# Fitting an antibody to the archaeal DNA-binding protein AMDU3_IPLC00004G0212

The site on the archaeal DNA-binding protein AMDU3_IPLC00004G0212 poses a mixed chemical problem. Its helices present basic and acidic side chains close together, with leucines nearby. An antibody must complement one charge without being repelled by the next, and cover nonpolar surface without burying polar groups unpaired.

Target sequence: MTDDRELEEIKRKRLADLQNQAAANQAMQDREEIQRKAAEKERQDIVKRFVTPEAYERLTNVKLVRPELVENVENQIIMLAQSGRLNRLITDAEVKSLLARLSEKRETKIERR

Starting antibody Fv, heavy-chain and light-chain variable domains: VH: EVQLEESGPELVRPGTSVKISCKASGYTFTDYDIGWVKQRPGHGFEWIGDIDLEDGGTTNNEKFRGKAILTADTSSSTAYMQLSSLTSEDSAVYFCARIDLSGQSLDYWGQGTSVTVSS VL: DIVLTQAAFSNPVTLGASASISCRSSKSSVDLFGNPLLYWYLQKPGQSPQLLIYQGSKRASGAPDRFSGSGSGTDFTLRISRVEAEDVGVYYCAQDDDGPYTFGGGTKLEIK

Predicted complex (target, then binder):
């Protein structure tokens, strides 16, 4: 049979283990957030490097309203940049065309209600 | 059905201004740009410029800088082109056209507005 | 400055025959994916232009399937199979080069 002293030591050790596990979980979450922010910054640095200032401003403005569309356009820009096929900046007109092309499904389904 | 209806013919005197309207119907006006094109016999077609109907920004052919001003009223789905300081060189038919941004083509055209500058 | 060169007249054709119209550009223009930014328009007598071909070879909505576009770089051709009387008009090529939208001088289709 466990006496009162042995029970209290078991309870104290269990509390310490839970506190250690919580601290480890928090440290892992903090490291993951830092890595996520660094990856997003790198992504934006690539996009900004390969578009004109007017094109980047357009992407920033559209992102406020349609973030998933802009993410798709940014993916296209990054793919073109990484393929080595870009030898110039992507213009505002080209970004407008990409935005329109990737949003075609919504435009073709406009209905009167 | 997509339609662009331009304002009627203009007979005007040199040195004056004229404002041509282009009323759009059958689609969401702000989803497309509107371009303007000049046609004269012996000179073919000349692109004047276009207007972005979401933000009002314009792109103009340098030849028409100071000559043509492009505006729009989204509440009435109407684009406008004002021609100023008119001369006989401005006598032409002027078309508005919808720009399909995905293909970057002029996919629907107005019927054209004849402008005659007579001294 | 871009120049699009077209002959002013096509060779006359009989109804039902094929016709070809050439367009030469002084500068190649393509989109981000390599598609030509070249277009074909038809202006029938007394009418507004209508879009027939975009991206050098793709038929616009409403264009009959007897119209086809081909070519790349600076040399492009519009082909009309089984020419009909309603195909009479002036055919214009046009090119978009990031702001300046340039038209050729037009080629008049003649039926003999």
């Amino acid at each position: 049979m466990t006496d009162d002293r042995e029970l209290e030591e078991i309870k104290r050790k269990r509390l310490a283990d839970l506190q250690n596990q919580a601290a480890a979980n928090q440290a892992m979450q903090d490291r993951e957030e830092i890595q996520r922010k660094a990856a997003e910054k790198e992504r934006q640095d690539i996009v900004k490097r390969f578009v004109t200032p007017e094109a980047y401003e357009r992407l920033t403005n559209v992102k406020l309203v349609r973030p998933e569309l802009v993410e798709n356009v940014e993916n296209q820009i990054i793919m073109l940049a990484q393929s080595g096929r870009l030898n110039r900046l992507i213009t505002d007109a080209e970004v407008k065309s990409l935005l329109a092309r990737l949003s075609e499904k919504r435009e073709t389904k406009i209905e009167r209600r | 059905e997509v339609q662009l209806e331009e304002s009627g013919p203009e007979l005007v005197r040199p040195g004056t201004s004229v404002k041509i309207s282009c009323k759009a119907s059958g689609y969401t006006f702000t989803d497309y740009d509107i371009g303007w094109v000049k046609q004269r016999p012996g000179h073919g077609f000349e692109w004047i410029g276009d207007i972005d109907l979401e933000d009002g920004g314009t792109t103009n052919n340098e030849k028409f800088r100071g000559k043509a001003i492009l505006t729009a009223d989204t509440s009435s789905s109407t684009a406008y082109m004002q021609l100023s300081s008119l001369t006989s060189e401005d006598s032409a038919v002027y078309f508005c056209a919808r720009i399909d941004l995905s293909g970057q083509s002029l996919d629907y055209w107005g019927q054209g507005t004849s402008v005659t500058v007579s001294s | 400055d871009i120049v699009l060169t077209q002959a002013a007249f096509s060779n006359p054709v009989t109804l039902g025959a094929s016709a070809s119209i050439s367009c030469r550009s002084s500068k190649s223009s393509v989109d981000l994916f390599g598609n030509p930014l070249l277009y074909w328009y038809l202006q029938k007598p007394g009418q507004s232009p209508q879009l027939l071909i975009y991206q050098g070879s793709k038929r616009a909505s409403g264009a009959p399937d007897r119209f086809s576009g081909s070519g790349s770089g600076t040399d492009f051709t519009l082909r009309i199979s089984r020419v009909e009387a309603e195909d009479v008009g002036v055919y214009y090529c046009a090119q978009d080069d990031d702001g300046p939208y340039t038209f050729g001088g037009g080629t008049k289709l003649e039926i003999k």

Residues are numbered sequentially along each chain, not by an antibody scheme. All structures and outcomes here are a model's predictions, plausible but untested by experiment.

## Light-chain CDR1 and the heavy-chain loops

The starting antibody is the first working design, the standard against which a mutant is judged. The first mutant combines heavy-chain L101F with light-chain L32K and F33M, and is expected to hurt badly. Beforehand, light-chain L32 nestles among target L80, I90, E94 and L98, light-chain F33 lies against target L98 and R101, and heavy-chain L101 rests on target K96. The mutant cannot be placed reliably. A charged lysine in a largely nonpolar patch is a plausible cause, though any of the swaps could contribute.

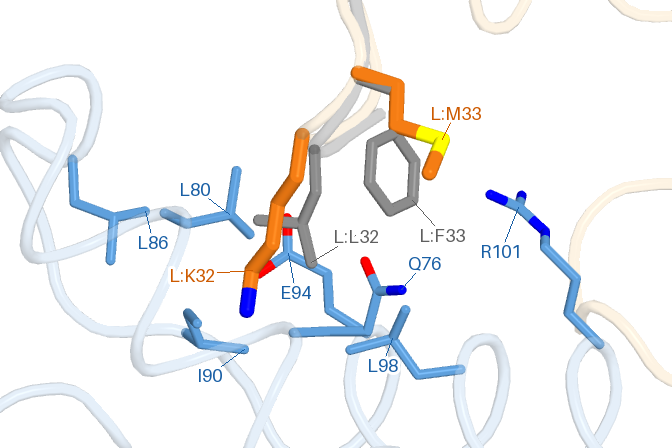
Light-chain L32K and F33M, laid onto the earlier pose near target L80, I90 and L98, with old side chains gray, new ones orange and target residues blue. Dashes in these pictures mark polar contacts in a single prediction; some don't hold up in repeat predictions, and the text doesn't count them.

Heavy-chain D33Q, D55Y and S102V together are also expected to do great harm. In the working design, heavy-chain D33 forms a salt bridge with target K96, heavy-chain D55 pairs with target R58, and heavy-chain S102 hydrogen-bonds to target E104. The swaps remove the charges and hydroxyl suited to those partners, which may be why no dependable pose emerges.

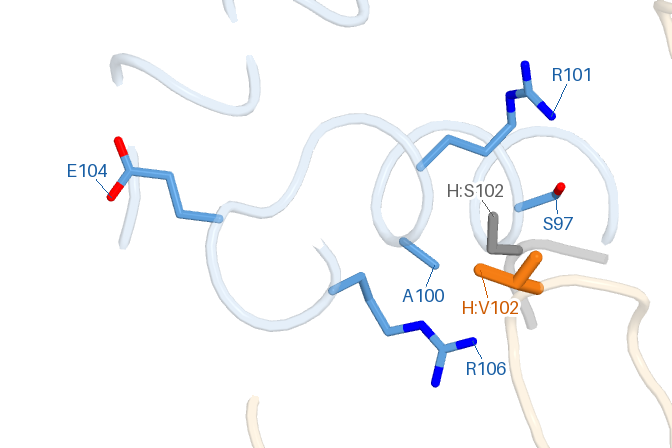
Heavy-chain S102V beside target S97, R101 and E104.

Pairing heavy-chain L101I with light-chain L32V is expected to hurt severely. Both swaps preserve nonpolar character, yet the model no longer settles on a binding arrangement. Isoleucine and valine branch closer to the backbone than leucine, and valine is shorter, so shape or reach may matter against target K96 or around target L80 and I90.

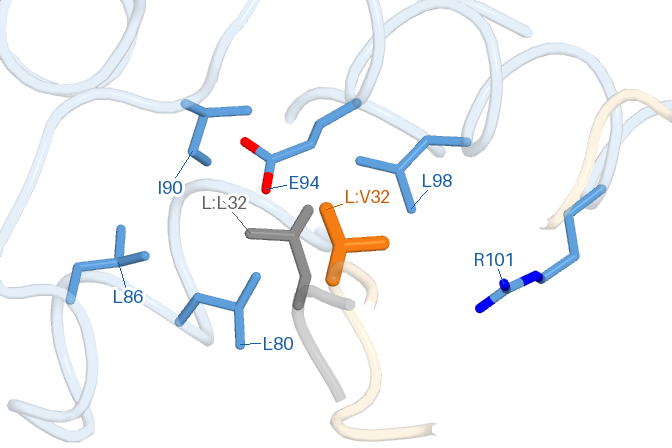
Light-chain L32V, laid onto the earlier pose among target L80, I90, E94 and L98.

With heavy-chain D31K, D52W and Q104Y, the expected harm is again large. Heavy-chain D31 has no lasting partner, but heavy-chain D52 bridges target R58 and K96, and heavy-chain Q104 leans on target S97. The mutant's placement is uncertain. Losing acids and adding a lysine probably suits these basic residues poorly, and the new rings may crowd the interface.

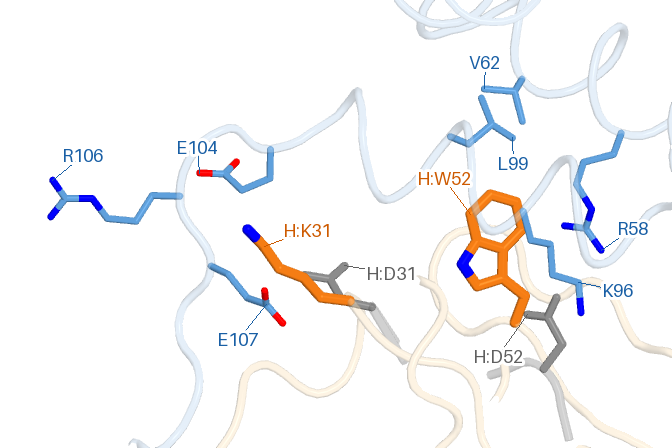
Heavy-chain D52W and D31K with target R58, K96 and E104.

Heavy-chain D52E alone is expected to make little difference. Glutamate keeps the salt bridges to target R58 and K96 and adds packing against the lysine, while heavy-chain D55 loses its bridge to target R58. The longer acid seems to trade one interaction for another, and aspartate stays.

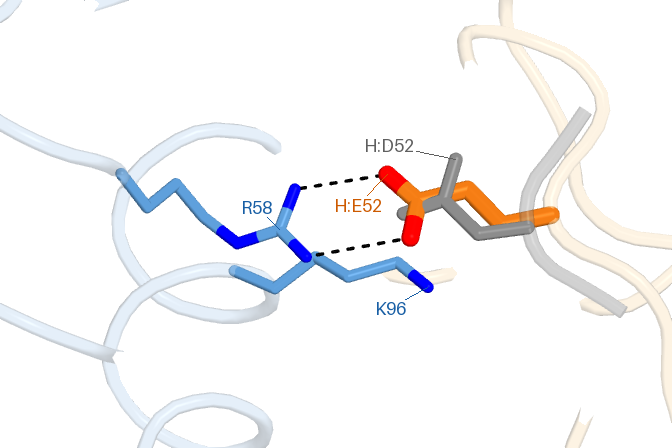
Heavy-chain D52E with target R58 and K96.

Heavy-chain S102T is expected neither to help nor to hurt. Like serine, threonine touches target R101 and makes a backbone hydrogen bond with it. It also reaches target A100, but the hydrogen bond to target E104 disappears and heavy-chain Q104 leaves target S97. Gains and losses appear to cancel, and the swap is set aside.

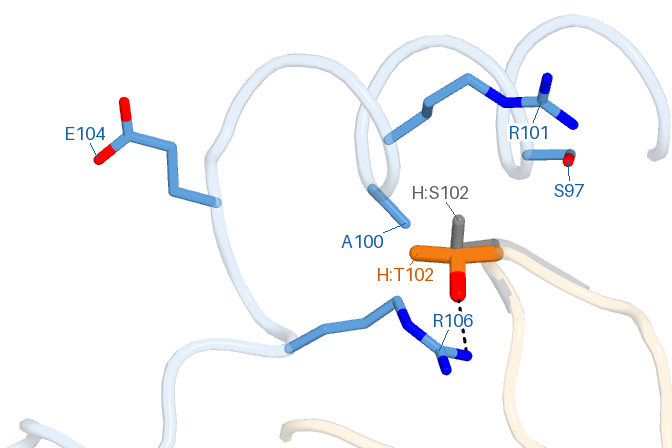
Heavy-chain S102T near target A100, R101 and E104.

A mutant carrying heavy-chain D31N with light-chain D31S and L32S is expected to hurt greatly. Light-chain D31 normally pairs with target R101, and serine can supply neither that charge nor leucine's broad nonpolar surface. These losses are likelier causes than the heavy-chain swap, which removes no steady contact, but the mutant yields no trustworthy structure to check.

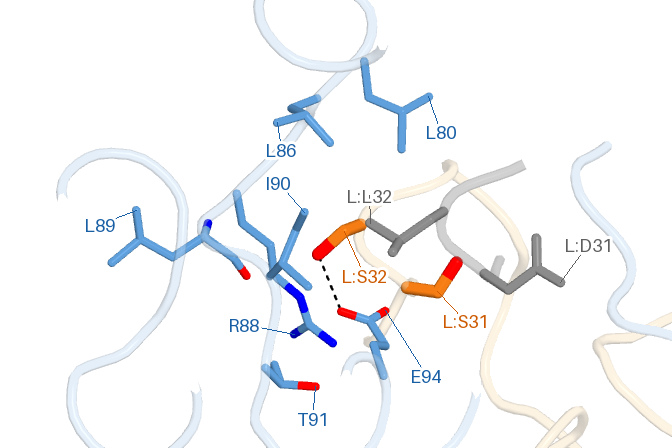
Light-chain L32S and D31S with target L80, I90 and E94.

On its own, heavy-chain S102H is expected to hurt sharply. Serine's fit beside target R101 and E104 gives way to a complex that cannot be modelled with confidence. This swap is isolated, so the effect belongs to it; perhaps a rigid ring is hard to accommodate at this point in the loop.

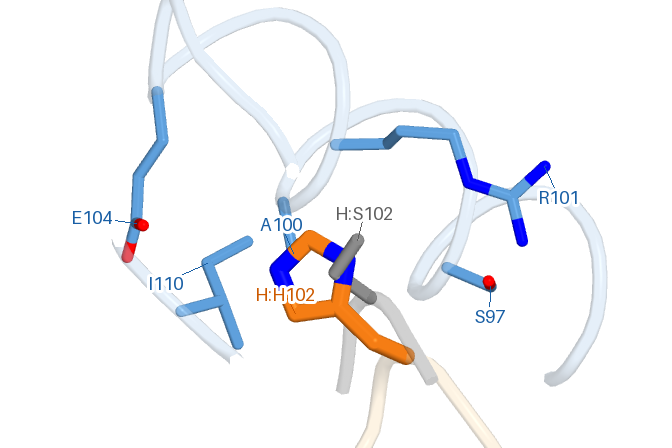
Heavy-chain S102H with target S97, R101 and E104.

Combining heavy-chain S102G with light-chain D31N and L32V is expected to do serious damage, and leaves the pose unresolved. Asparagine removes the charge facing target R101, valine offers less surface to the patch around target L98, and glycine may loosen the heavy-chain loop. Their shares cannot be separated, and the starting antibody remains the working design.

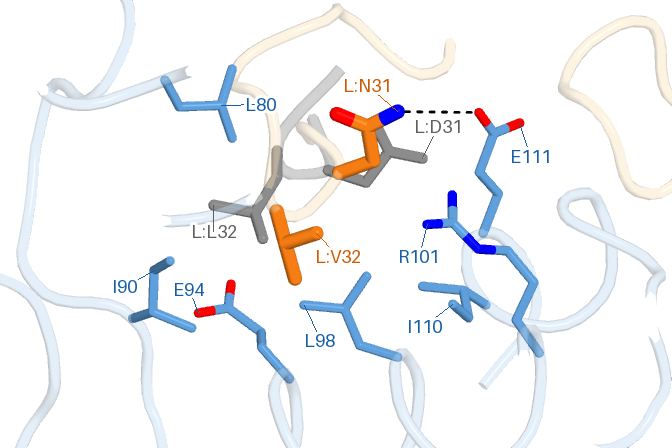
Light-chain L32V and D31N with target I90, L98 and R101.

## Heavy-chain CDR2 and CDR3

Heavy-chain G57R and L101H together are expected to help. Histidine preserves leucine's packing on target K96 and its backbone hydrogen bond with target S97. Arginine replaces a glycine that has no steady contact and lands near target R58, a like charge. These contacts do not explain the gain, and neither swap can take sole credit. Both enter the working design.

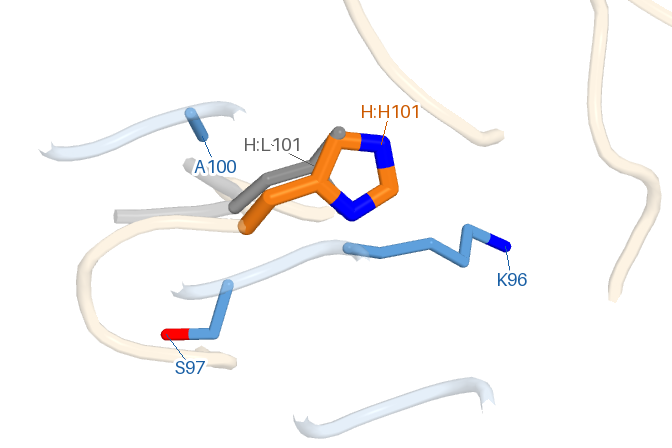
Heavy-chain L101H beside target K96, S97 and A100.

Adding heavy-chain G103D is expected to help further, and it too is carried forward. Neither glycine nor aspartate holds a lasting contact with the target. Elsewhere, heavy-chain R57 gains a hydrogen bond to the backbone of target E54, while heavy-chain H101 loses its backbone bond with target S97. The benefit may be indirect, through loop shape or overall charge.

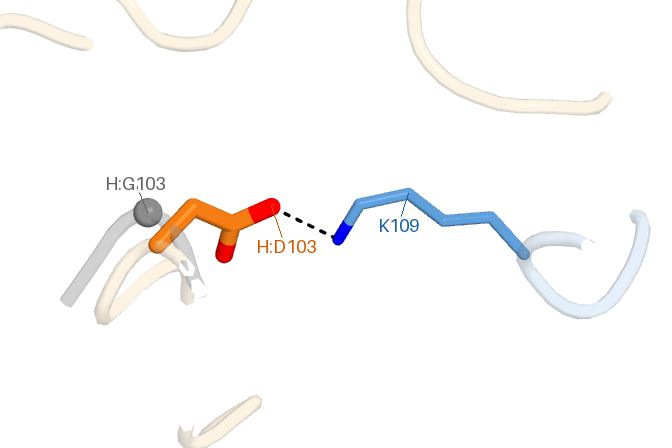
Heavy-chain G103D with target K109.

The combination of heavy-chain D33W, H101I and S102T is expected to hurt considerably. Tryptophan rests on target A93 in place of aspartate's salt bridge to target K96, and isoleucine and threonine add packing on target A100. Although heavy-chain E54 picks up target K96, heavy-chain D52 loses target R58 and heavy-chain R57 leaves target E54. Extra nonpolar contact seems poor compensation for a disturbed polar network.

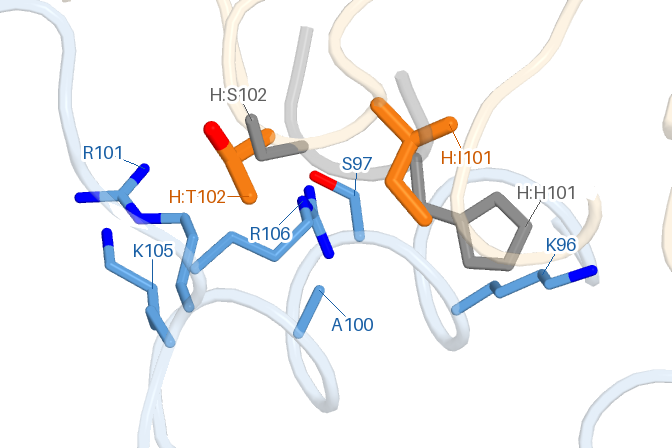
Heavy-chain S102T and H101I near target K96, A100 and R101.

## The CDR2 loops of both chains

Light-chain S61H is expected to have essentially no effect. Serine only grazes target E111, and histidine finds no steady partner. The position seems too peripheral to matter much, and the working design keeps serine.

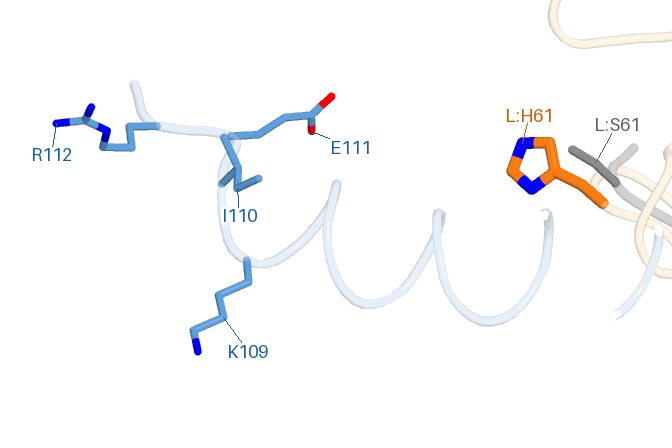
Light-chain S61H with target K109, E111 and R112.

From heavy-chain R57Y, the expected harm is large. In the working design, this arginine lies against target E54, hydrogen-bonds to its backbone, and forms salt bridges with target E57 and D92. Tyrosine keeps none of this, and the antibody shifts on the target. A long, positive side chain apparently gains more from these acids than it pays for sitting near target R58.

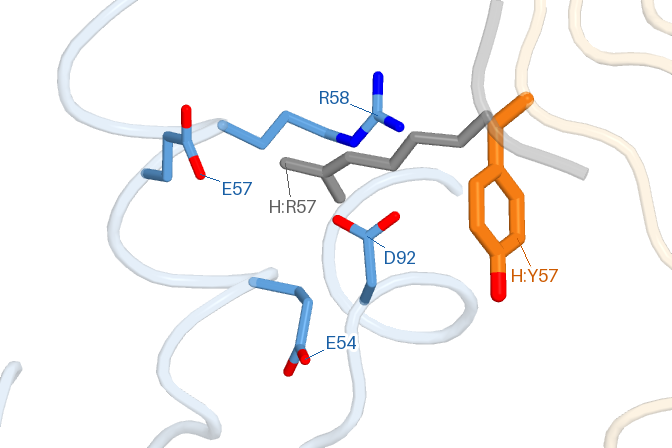
Heavy-chain R57Y with target E54, E57, R58 and D92.

## The CDR3 loops and light-chain CDR1

Heavy-chain S102E is expected to be roughly neutral. Glutamate retains serine's current contacts, a backbone hydrogen bond with target S97 and packing on target R101. It adds packing on target A100 and R106 and a salt bridge to the latter. However, light-chain D31 loses its bridge to target R101, and heavy-chain R57 no longer lies against target E54. The local gain appears to be spent elsewhere, and the swap is not kept.

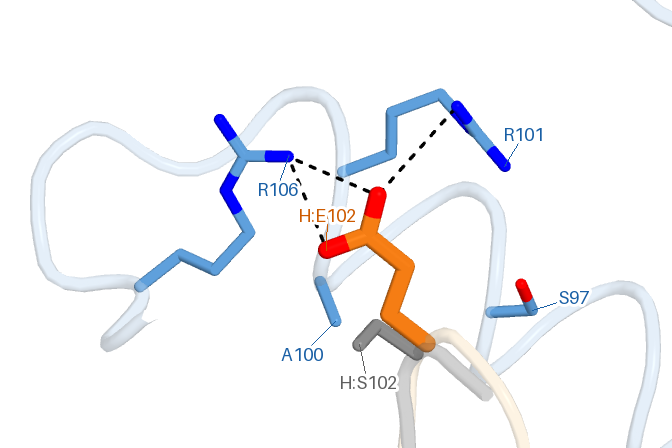
Heavy-chain S102E among target S97, A100, R101 and R106.

Heavy-chain S102A with light-chain F33W and P100L is expected to help, and all three swaps join the working design. Alanine makes backbone hydrogen bonds with target S97 and R101, which need no side-chain hydroxyl. Tryptophan covers target L98 and R101, as phenylalanine does, with a larger ring system, while the new leucine has no steady target contact. The antibody repositions, and light-chain D98 stops packing against target T91. Better seating or broader aromatic cover could account for the gain, but no swap is tested alone.

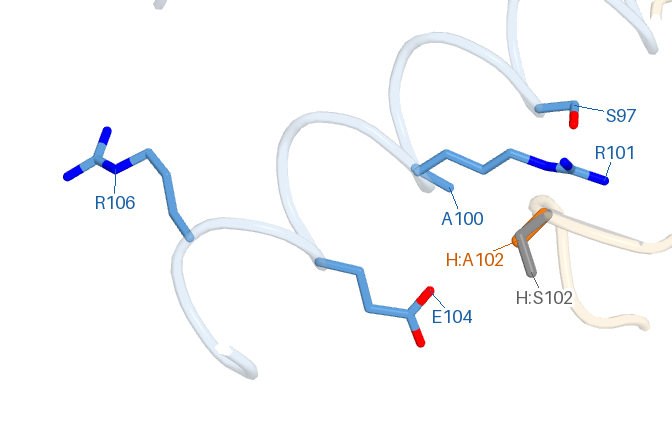
Heavy-chain S102A beside target S97, A100 and R101.

Little change is expected from light-chain G99T. Glycine has no lasting partner, and threonine merely brushes target A93, probably too lightly to matter. The working design keeps glycine.

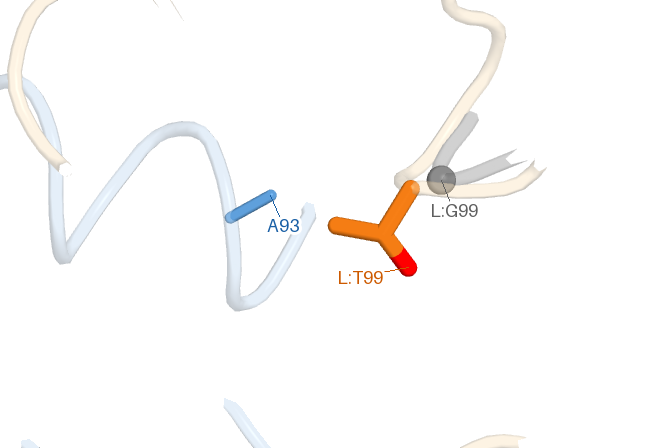
Light-chain G99T near target A93.

## The whole interface

The best design carries heavy-chain G57R, L101H, S102A and G103D with light-chain F33W and P100L. Together these swaps are expected to help greatly relative to the start, although confidence in the modelled interface is only moderate.

Final sequence: VH: EVQLEESGPELVRPGTSVKISCKASGYTFTDYDIGWVKQRPGHGFEWIGDIDLEDGRTTNNEKFRGKAILTADTSSSTAYMQLSSLTSEDSAVYFCARIDHADQSLDYWGQGTSVTVSS VL: DIVLTQAAFSNPVTLGASASISCRSSKSSVDLWGNPLLYWYLQKPGQSPQLLIYQGSKRASGAPDRFSGSGSGTDFTLRISRVEAEDVGVYYCAQDDDGLYTFGGGTKLEIK

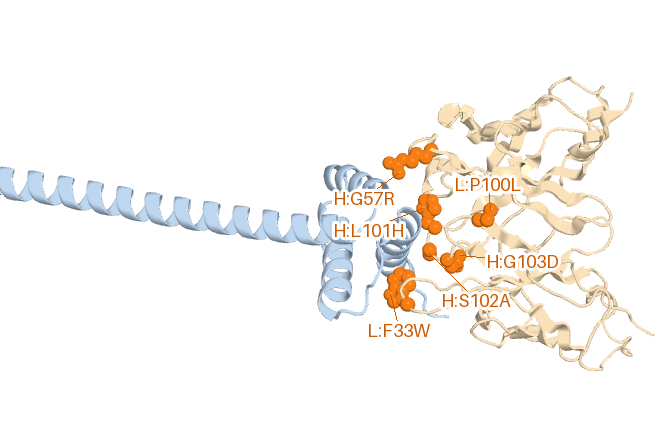
The whole final complex, with the target pale blue, the antibody pale orange and side chains that differ from the start as orange spheres.

The predictions favor a binder that matches this target's charges locally. Acids at heavy-chain 33, 52, 54 and 55 meet target R58 and K96, and light-chain D31 meets target R101. Arginine at heavy-chain 57 answers target E57 and D92, a role that tyrosine does not fill.

For packing, they favor leucine at light-chain 32 against target L80, I90 and L98, with an aromatic neighbor over target L98 and R101. Every mutant that replaces this leucine fares poorly, though each carries other swaps too. In heavy-chain CDR3, the favored combination has histidine at 101 against target K96, alanine at 102 bonding through the backbone, and aspartate at 103. Heavy-chain 102 also accepts serine, threonine and glutamate, so size alone does not set its limits.

The predictions argue against histidine at heavy-chain 102 and, less directly, against neutralizing the paired acids or making light-chain 32 shorter or polar. They also give little reason to add a contact when it displaces an existing salt bridge.